Student: What are we looking at?

Tutor: The target is a bacterial haloalkane dehalogenase, and the binder is a small designed protein. Everything said here about structure and binding comes from computation, not from experiment.

Target sequence: MTQPGDAQVHYRTIDIDGVSVFYREAGPKNAPTLLLLHGFPSSSRMFNPLFQRLANRYHLIAPDYPGFGNSAAPPPTQFDYTFDHLAQVVDAFTVKLGLSHYVMFMQTMAARSASGWRLRTRSVSMR

Starting binder: MTFEEMLDRLERDGEVTPYPQPPGKPQAVVRLDADGHPLLGVRTPDGEFKLQAVVVFKPAEADPRRVLRDLVDVEYERLLAQ

The predicted pose of the binder on its target:
């Protein structure tokens, strides 16, 4: 039986290098952490089914990238909207939240072509 | 198929179809990229692989197999309902 507090989704913000980043958070803080990274042009709202199904078992965190959803959208003259920079924002986000052990679940806008996909974050062996 | 069988095939073959669909329907395909990251995708009837999600495990995850099971179940429930 799921406890009510474990299923409740919290809406939070945190400043990352001067950019206000909105994120959804749910689940027990001491459970394994899943970092849910939305595809474009969507937002963390796309993960509502994962929150509904998995918040009783996992600590779920789903930020909105800068320029999307409820996060700040600085002008392109002040913010470099590249995949590499957005990955750096996510990395800084994980550091500021104190996340050192987590699973990234990344939706991609380039899902139609696997050969065009690049990941510049830390990797984990599946052996 | 069972979850453990899915993982064994994925690790052995680099690819698995965890939820076989009738011919002519999109197929759920999980494969490993060159760095060992699970790629969750759909193969269309014309044979194109369309990537939907990537899973990256941070080191020291106690049970990466269970996490992958849960993510695959939820993601393909969504993707195959379309």
């Amino acid at each position: 039986m799921t406890q009510p507090g474990d299923a409740q989704v919290h809406y939070r913000t945190i400043d990352i290098d001067g950019v206000s980043v909105f994120y959804r958070e749910a689940g027990p803080k001491n459970a394994p952490t899943l970092l849910l990274l939305h595809g474009f042009p969507s937002s963390s709202r796309m993960f509502n089914p994962l929150f509904q199904r998995l918040a009783n078992r996992y600590h779920l965190i789903a930020p909105d990238y800068p320029g999307f959803g409820n996060s700040a959208a600085p002008p392109p003259t002040q913010f470099d909207y590249t995949f590499d920079h957005l990955a750096q924002v996510v990395d800084a986000f994980t550091v500021k939240l104190g996340l050192s052990h987590y699973v990234m679940f990344m939706q991609t806008m380039a899902a139609r072509s696997a050969s065009g996909w690049r990941l510049r974050t830390r990797s984990v062996s599946m052996r | 198929m069972t979850f453990e069988e899915m993982l064994d095939r994925l690790e052995r073959d680099g690819e698995v179809t965890p939820y076989p669909q009738p011919p002519g329907k999109p197929q759920a395909v999980v494969r490993l990229d060159a760095d060992g990251h699970p790629l969750l995708g759909v193969r269309t009837p014309d044979g194109e692989f369309k990537l939907q999600a990537v899973v990256v495990f941070k080191p020291a995850e106690a049970d990466p197999r269970r996490v992958l099971r849960d993510l695959v179940d939820v993601e393909y429930e969504r993707l195959l309902a379309q």

Student: The first variant changes two positions on the binder's third strand: alanine 53 to glycine and valine 55 to leucine. How does it do?

Tutor: It is predicted to bind worse than the incumbent, so neither mutation is kept. Ala53 rests against the target's Phe105 and Gln107, while glycine makes only light contact there. Leu55 keeps Val55's contact with Phe105 and adds Val103, and the whole pose shifts. Glycine has no side chain to offer, which may be part of the cost, but the two mutations can't be separated.

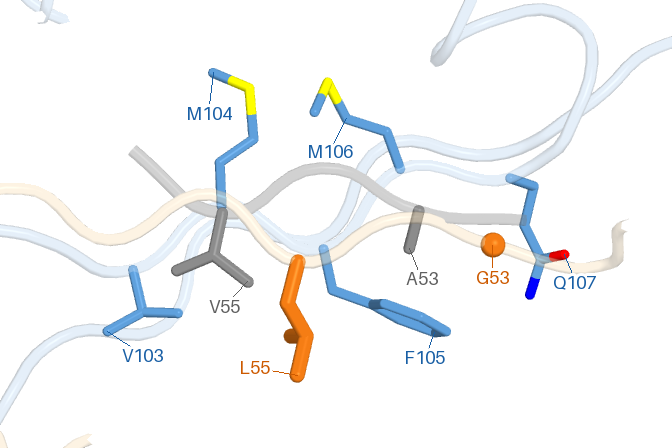
Alanine 53 to glycine and valine 55 to leucine near target residues Val103, Phe105 and Gln107, with old side chains gray, new ones orange and the target's blue. Dashes in these pictures mark polar contacts in a single prediction; the text follows the consensus of the predictions, so the two can differ.

Student: Next, histidine 37 to tryptophan on strand 2, with glutamate 75 to aspartate on helix 2?

Tutor: This variant, too, is predicted to bind worse, and the incumbent stays. His37 sits against the target's Leu119; Trp37 moves to Arg118 and Ser123. Glu75 touches Phe105 and hydrogen-bonds to Gln107, whereas Asp75 only grazes Leu50 and Phe105. Aspartate has the same charge on a shorter side chain, which probably explains the lost hydrogen bond. Elsewhere, binder Asp33 gains a salt bridge with Arg118, but Glu77 loses its own with Arg53.

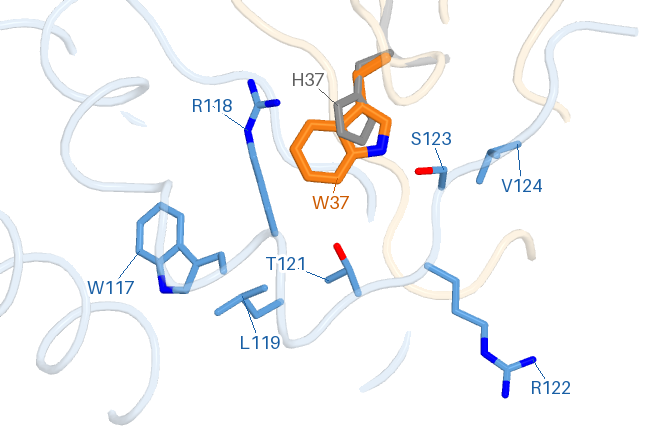
Histidine 37 to tryptophan, with target residues Arg118, Leu119 and Ser123 among those drawn.

Student: What about glutamine 52 to aspartate on strand 3, together with leucine 71 to arginine on helix 2?

Tutor: The prediction is much worse binding, and both mutations are dropped. In the incumbent, Gln52 lightly touches Met106, Gln107 and Thr108 of the target, and Leu71 lies against Phe105. The variant can't be placed reliably on the target, so its new contacts can't be read. A plausible reason is that arginine puts a charge where a nonpolar side chain had met an aromatic ring.

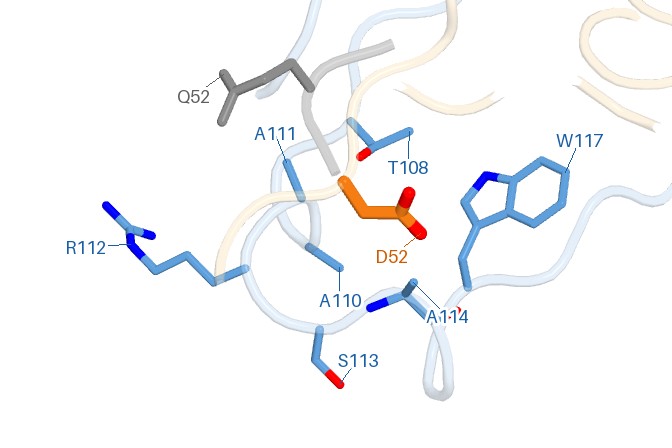
Glutamine 52 to aspartate, the variant laid onto the earlier design's pose, near target residues Thr108, Arg112 and Trp117.

Student: Then aspartate 35 to methionine, in a loop, and valine 55 to tyrosine?

Tutor: Again it is predicted to bind far worse, and the incumbent is unchanged. Asp35 makes only slight contact with the target's Val124, while Val55 packs against Phe105. With no dependable placement for the variant, neither new side chain can be assigned a contact. Tyrosine is much larger than valine, so it may be too bulky for this spot, though Met35 can't be cleared of blame.

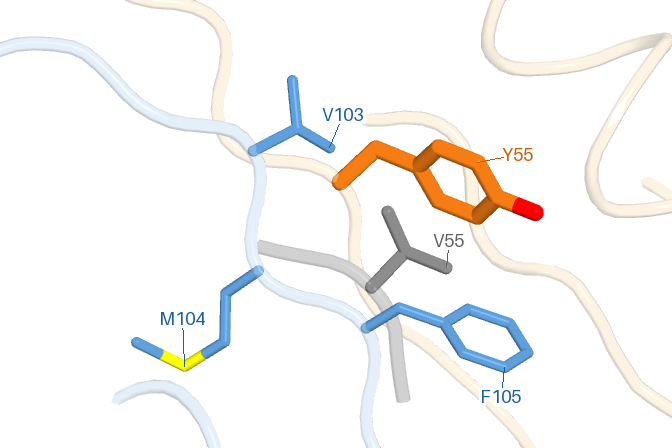
Valine 55 to tyrosine beside target residues Val103, Met104 and Phe105.

Student: How about leucine 40 to valine on strand 2 and leucine 51 to tyrosine on strand 3?

Tutor: Worse binding is predicted, so both positions stay leucine. Leu40 has a light touch on Phe105 that Val40 doesn't hold. Leu51 packs against the target's Trp117; Tyr51 sits on Thr108 instead, and its backbone hydrogen-bonds there. Meanwhile, Val56 loses its contact with Met106, and Glu75 its hydrogen bond to Gln107. The gain at Thr108 presumably doesn't repay those losses.

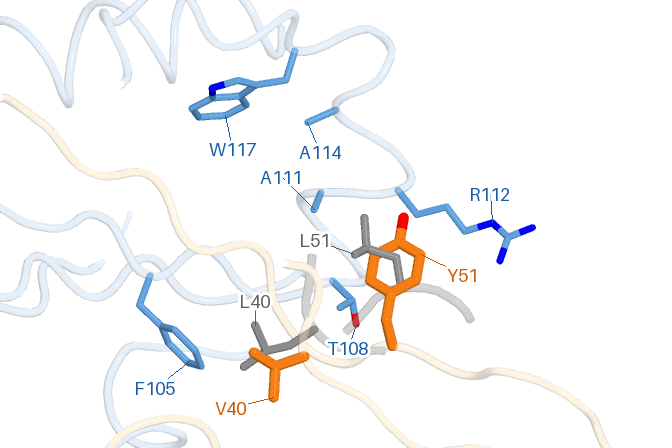
Leucine 51 to tyrosine and leucine 40 to valine, with target residues Phe105, Thr108 and Trp117 among those shown.

Student: Positions 52 and 71 come up again: glutamine 52 to histidine and leucine 71 to tyrosine?

Tutor: This pair is also predicted to bind much worse and is not kept. The contacts at stake are Gln52's light ones along Met106 to Thr108 and Leu71's packing on Phe105. The model gives no trustworthy position for the variant. Tyrosine is aromatic but bulkier than leucine and carries a polar hydroxyl, so it may suit the space by Phe105 poorly. His52 could equally contribute.

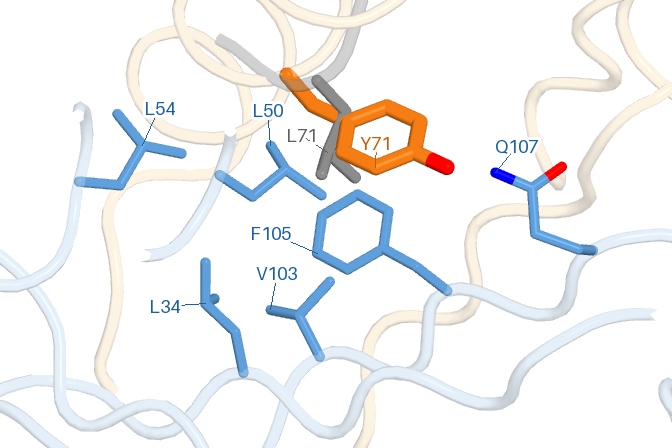
Leucine 71 to tyrosine, with target residues Leu50, Leu54 and Phe105 among those drawn.

Student: Now charges: valine 55 to glutamate, and glutamate 77 to arginine on helix 2?

Tutor: The variant is predicted to bind worse, and the incumbent holds. Val55 offers Phe105 a nonpolar surface, and Glu77 forms a salt bridge with the target's Arg53. The variant's pose is too uncertain to show what replaces them. Arg77 would bring a positive charge towards another positive charge, a likely handicap, but Glu55 changes the chemistry as well.

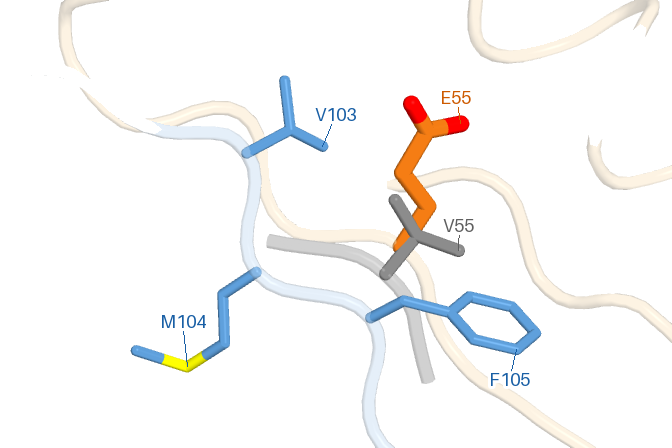
Valine 55 to glutamate facing target residues Val103, Met104 and Phe105.

Student: And glutamate at both strand positions, glutamine 52 to glutamate with valine 55 to glutamate?

Tutor: Far worse binding is predicted, and neither mutation is carried forward. Gln52's light contacts and Val55's packing on Phe105 are both put at risk, and once more no reliable pose emerges. A charged side chain is probably a poor stand-in for valine against Phe105. How much Glu52 adds to the damage is unclear.

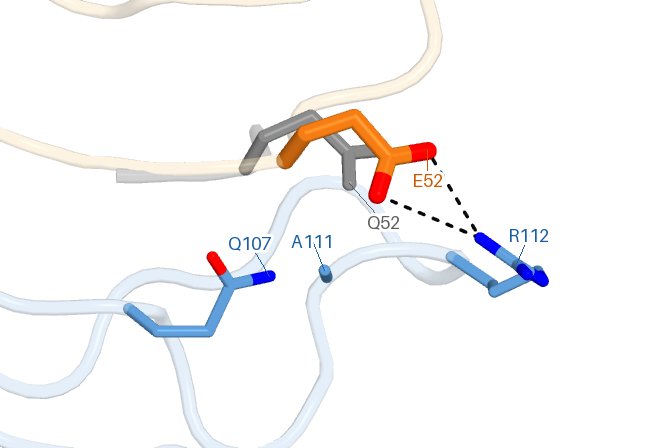
Glutamine 52 to glutamate near target residues Gln107, Ala111 and Arg112.

Student: On helix 2, what do arginine 66 to glutamate and aspartate 70 to glycine do?

Tutor: Together they are predicted to bind worse, so Arg66 and Asp70 remain. Arg66 lies close to the target's Arg57, a like charge; Glu66 lightly touches Arg57 and Tyr58. Asp70 packs on Leu54 and Tyr58, forms a salt bridge with Arg57 and hydrogen-bonds to Tyr58. Gly70 keeps only a faint contact with Leu54. Losing aspartate's charge probably outweighs any relief at position 66.

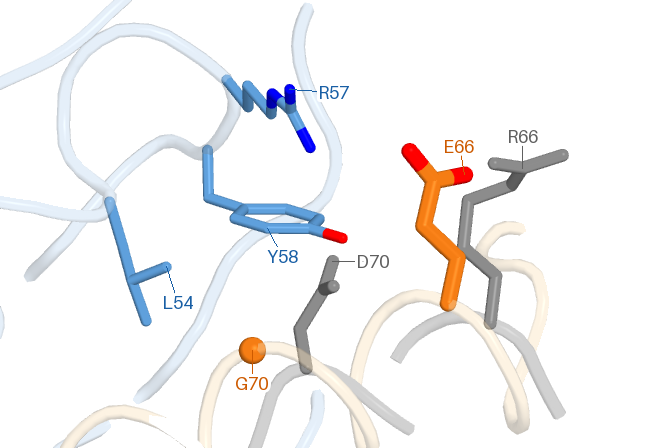
Aspartate 70 to glycine and arginine 66 to glutamate around target residues Leu54, Arg57 and Tyr58.

Student: Lysine 58 to proline, in the loop after strand 3, and glutamate 75 to tyrosine?

Tutor: This variant is predicted to bind far better and becomes the incumbent, carrying Pro58 and Tyr75. Lys58 packs on Tyr102 and shares a backbone hydrogen bond with it. Pro58 gives up that bond but touches His101, Tyr102 and Val103. Tyr75 keeps both the Phe105 contact and the Gln107 hydrogen bond. The pose shifts: Leu40 now packs on Phe105, while Val54 and Val56 lose Met106. Proline's nonpolar contacts may help, but the pair doesn't isolate them.

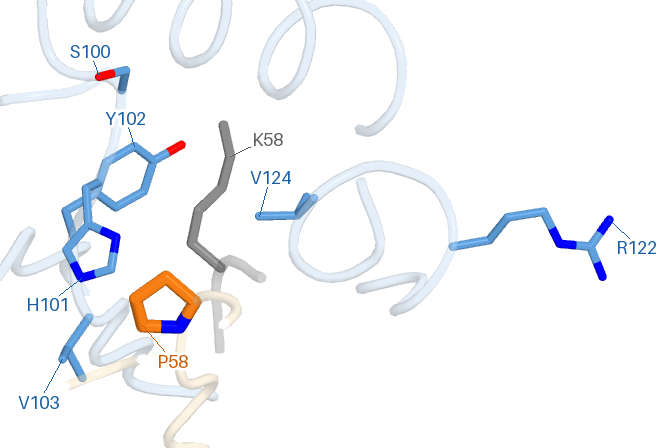
Lysine 58 to proline, with target residues His101, Tyr102 and Val103 among those shown.

Student: From that new incumbent, valine 55 to tryptophan with leucine 71 to asparagine?

Tutor: Much worse binding is predicted, and the incumbent stays. Both original side chains pack on Phe105, so this variant alters two of its nonpolar neighbours at once. It has no dependable pose from which to read new contacts. Asparagine is polar where leucine is not, a likely weakness, and tryptophan is far larger than valine.

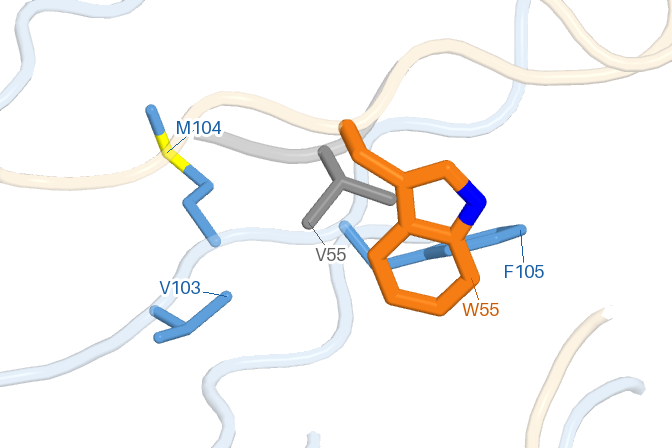
Valine 55 to tryptophan against target residues Val103, Met104 and Phe105.

Student: Gentler swaps, then: leucine 71 to methionine and tyrosine 75 to leucine?

Tutor: Even so, the variant is predicted to bind far worse and is set aside. Met71 and Leu75 both reach Leu50 and Phe105. What disappears is Tyr75's hydrogen bond to Gln107, along with Leu40's packing on Phe105. These contact changes don't fully explain so large a drop.

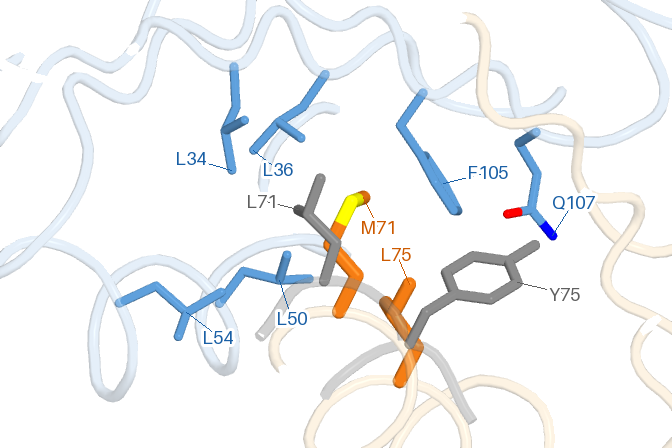
Leucine 71 to methionine and tyrosine 75 to leucine, with target residues Leu50, Phe105 and Gln107 among those drawn.

Student: What of alanine 62 to proline, in the loop, and aspartate 73 to glutamate on helix 2?

Tutor: They are predicted to bind better, so the incumbent now adds Pro62 and Glu73. Neither original residue has a lasting contact with the target. Pro62 brushes His101, and Glu73 comes lightly against Arg53, though Glu61 loses its packing on Val103. Glutamate's longer side chain may bring its negative charge nearer Arg53. Still, the new contacts are slight.

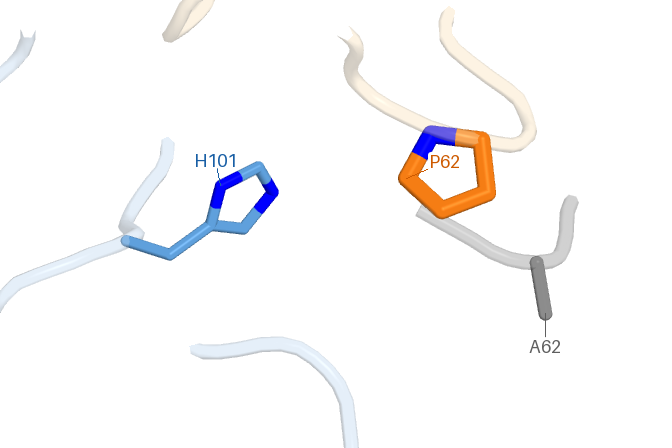
Alanine 62 to proline beside target residue His101.

Student: Next on helix 2, tyrosine 75 to glutamate and arginine 78 to glutamate?

Tutor: Better binding is predicted again, and both mutations are kept. That returns position 75 to its starting residue. Glu75 still hydrogen-bonds to Gln107 but gives up Tyr75's packing on Phe105. Arg78 packs on the target's Pro49; Glu78 has no lasting contact. Contacts are lost overall, so they don't explain the gain.

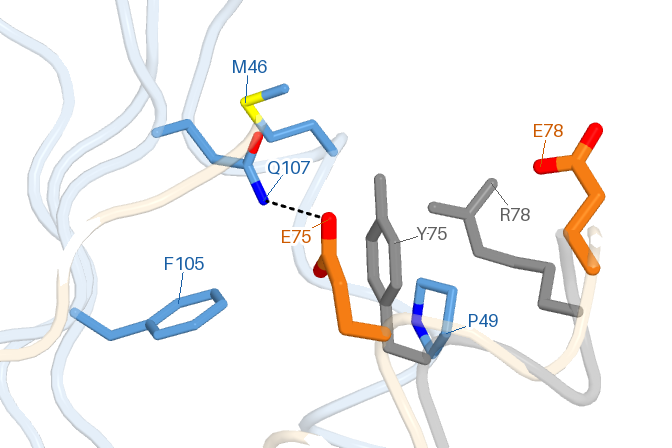
Tyrosine 75 to glutamate and arginine 78 to glutamate near target residues Pro49, Phe105 and Gln107.

Student: Alanine 53 to serine with glutamate 75 to glutamine?

Tutor: Predicted binding is about the same, and the incumbent is retained. Ser53 keeps Ala53's packing on Phe105 and Gln107 and adds a hydrogen bond to Gln107. Gln75 loses Glu75's hydrogen bond to that residue, touching it and Phe105 only lightly. One polar link may simply replace the other.

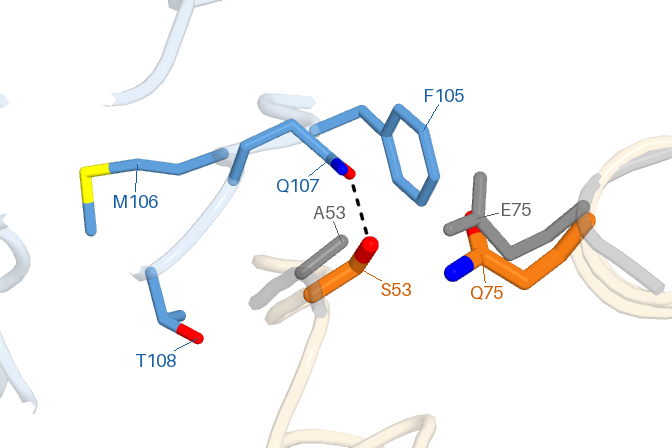
Alanine 53 to serine and glutamate 75 to glutamine around target residues Phe105 and Gln107.

Student: And glutamate 11 to isoleucine on helix 1, with leucine 71 to methionine?

Tutor: The variant is predicted to bind worse, so Glu11 and Leu71 stay. Position 11 has no steady contact with the target before or after. Met71 keeps Phe105 and also reaches Leu34, Leu50 and Leu54. Extra contacts don't bring a better prediction here, and the contacts don't say why.

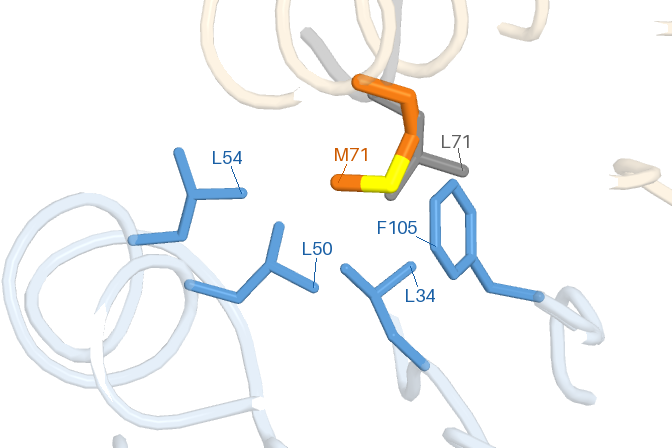
Leucine 71 to methionine among target residues Leu34, Leu50, Leu54 and Phe105.

Student: What if the loop goes back, proline 58 to lysine and proline 62 to alanine?

Tutor: Far worse binding is predicted, and both prolines remain. Lys58 recovers its backbone hydrogen bond with Tyr102 but loses His101 and Val103. Ala62 trades a light touch on His101 for one on Val103. The pose shifts, and Glu61 loses a hydrogen bond to His101. The lost nonpolar contacts of Pro58 are a likely factor, though Pro62 changes too.

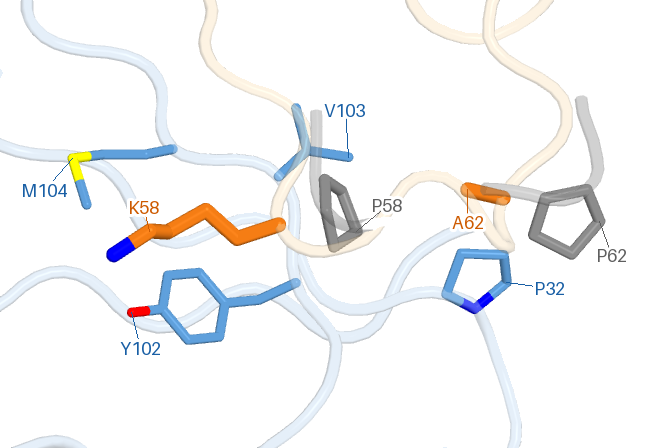
Proline 58 to lysine and proline 62 to alanine, the old binder laid onto the new pose, near target residues Tyr102 and Val103.

Student: Which design is the overall best?

Tutor: The incumbent at this point, predicted to bind far better than the start. It differs by Pro58, Pro62, Glu73 and Glu78.

Final binder: MTFEEMLDRLERDGEVTPYPQPPGKPQAVVRLDADGHPLLGVRTPDGEFKLQAVVVFPPAEPDPRRVLRDLVEVEYEELLAQ

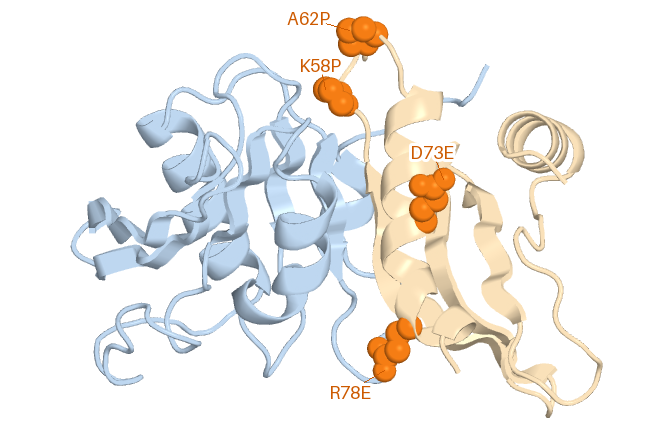
The whole final complex, target pale blue and binder pale orange, with the side chains that differ from the start as orange spheres.

Student: So what does this target want from a binder?

Tutor: The predictions favor a compact nonpolar patch over Phe105. Val55 and Leu71 supply much of it, and every variant that alters either one is predicted to bind worse, even with methionine at 71. Partner mutations blur the individual costs, but large, polar or charged replacements look risky. Position 53 should stay small: alanine and serine both seem acceptable, while glycine appears only in a losing pair.

Beside that patch, strand 3 lines up with the target through backbone hydrogen bonds from Val54 to Met106 and Val56 to Met104. Gln52 is best left alone, since each replacement comes in a much weaker pair.

Helix 2 needs negative charge facing the target's Arg53 and Arg57. Asp70 and Glu77 form those salt bridges, and losing either coincides with a worse prediction. Position 75 is more tolerant: glutamate, glutamine and tyrosine all appear in strong designs, whereas aspartate and leucine appear only in losing pairs.

In the loop, proline at 58, against His101, Tyr102 and Val103, has the most consistent support: arriving with it is a large gain, and leaving with it a large loss. Proline 62 may help too, but it is never tested alone. Finally, avoid judging a mutation by added contacts alone, because Met71 gains several and still falls behind.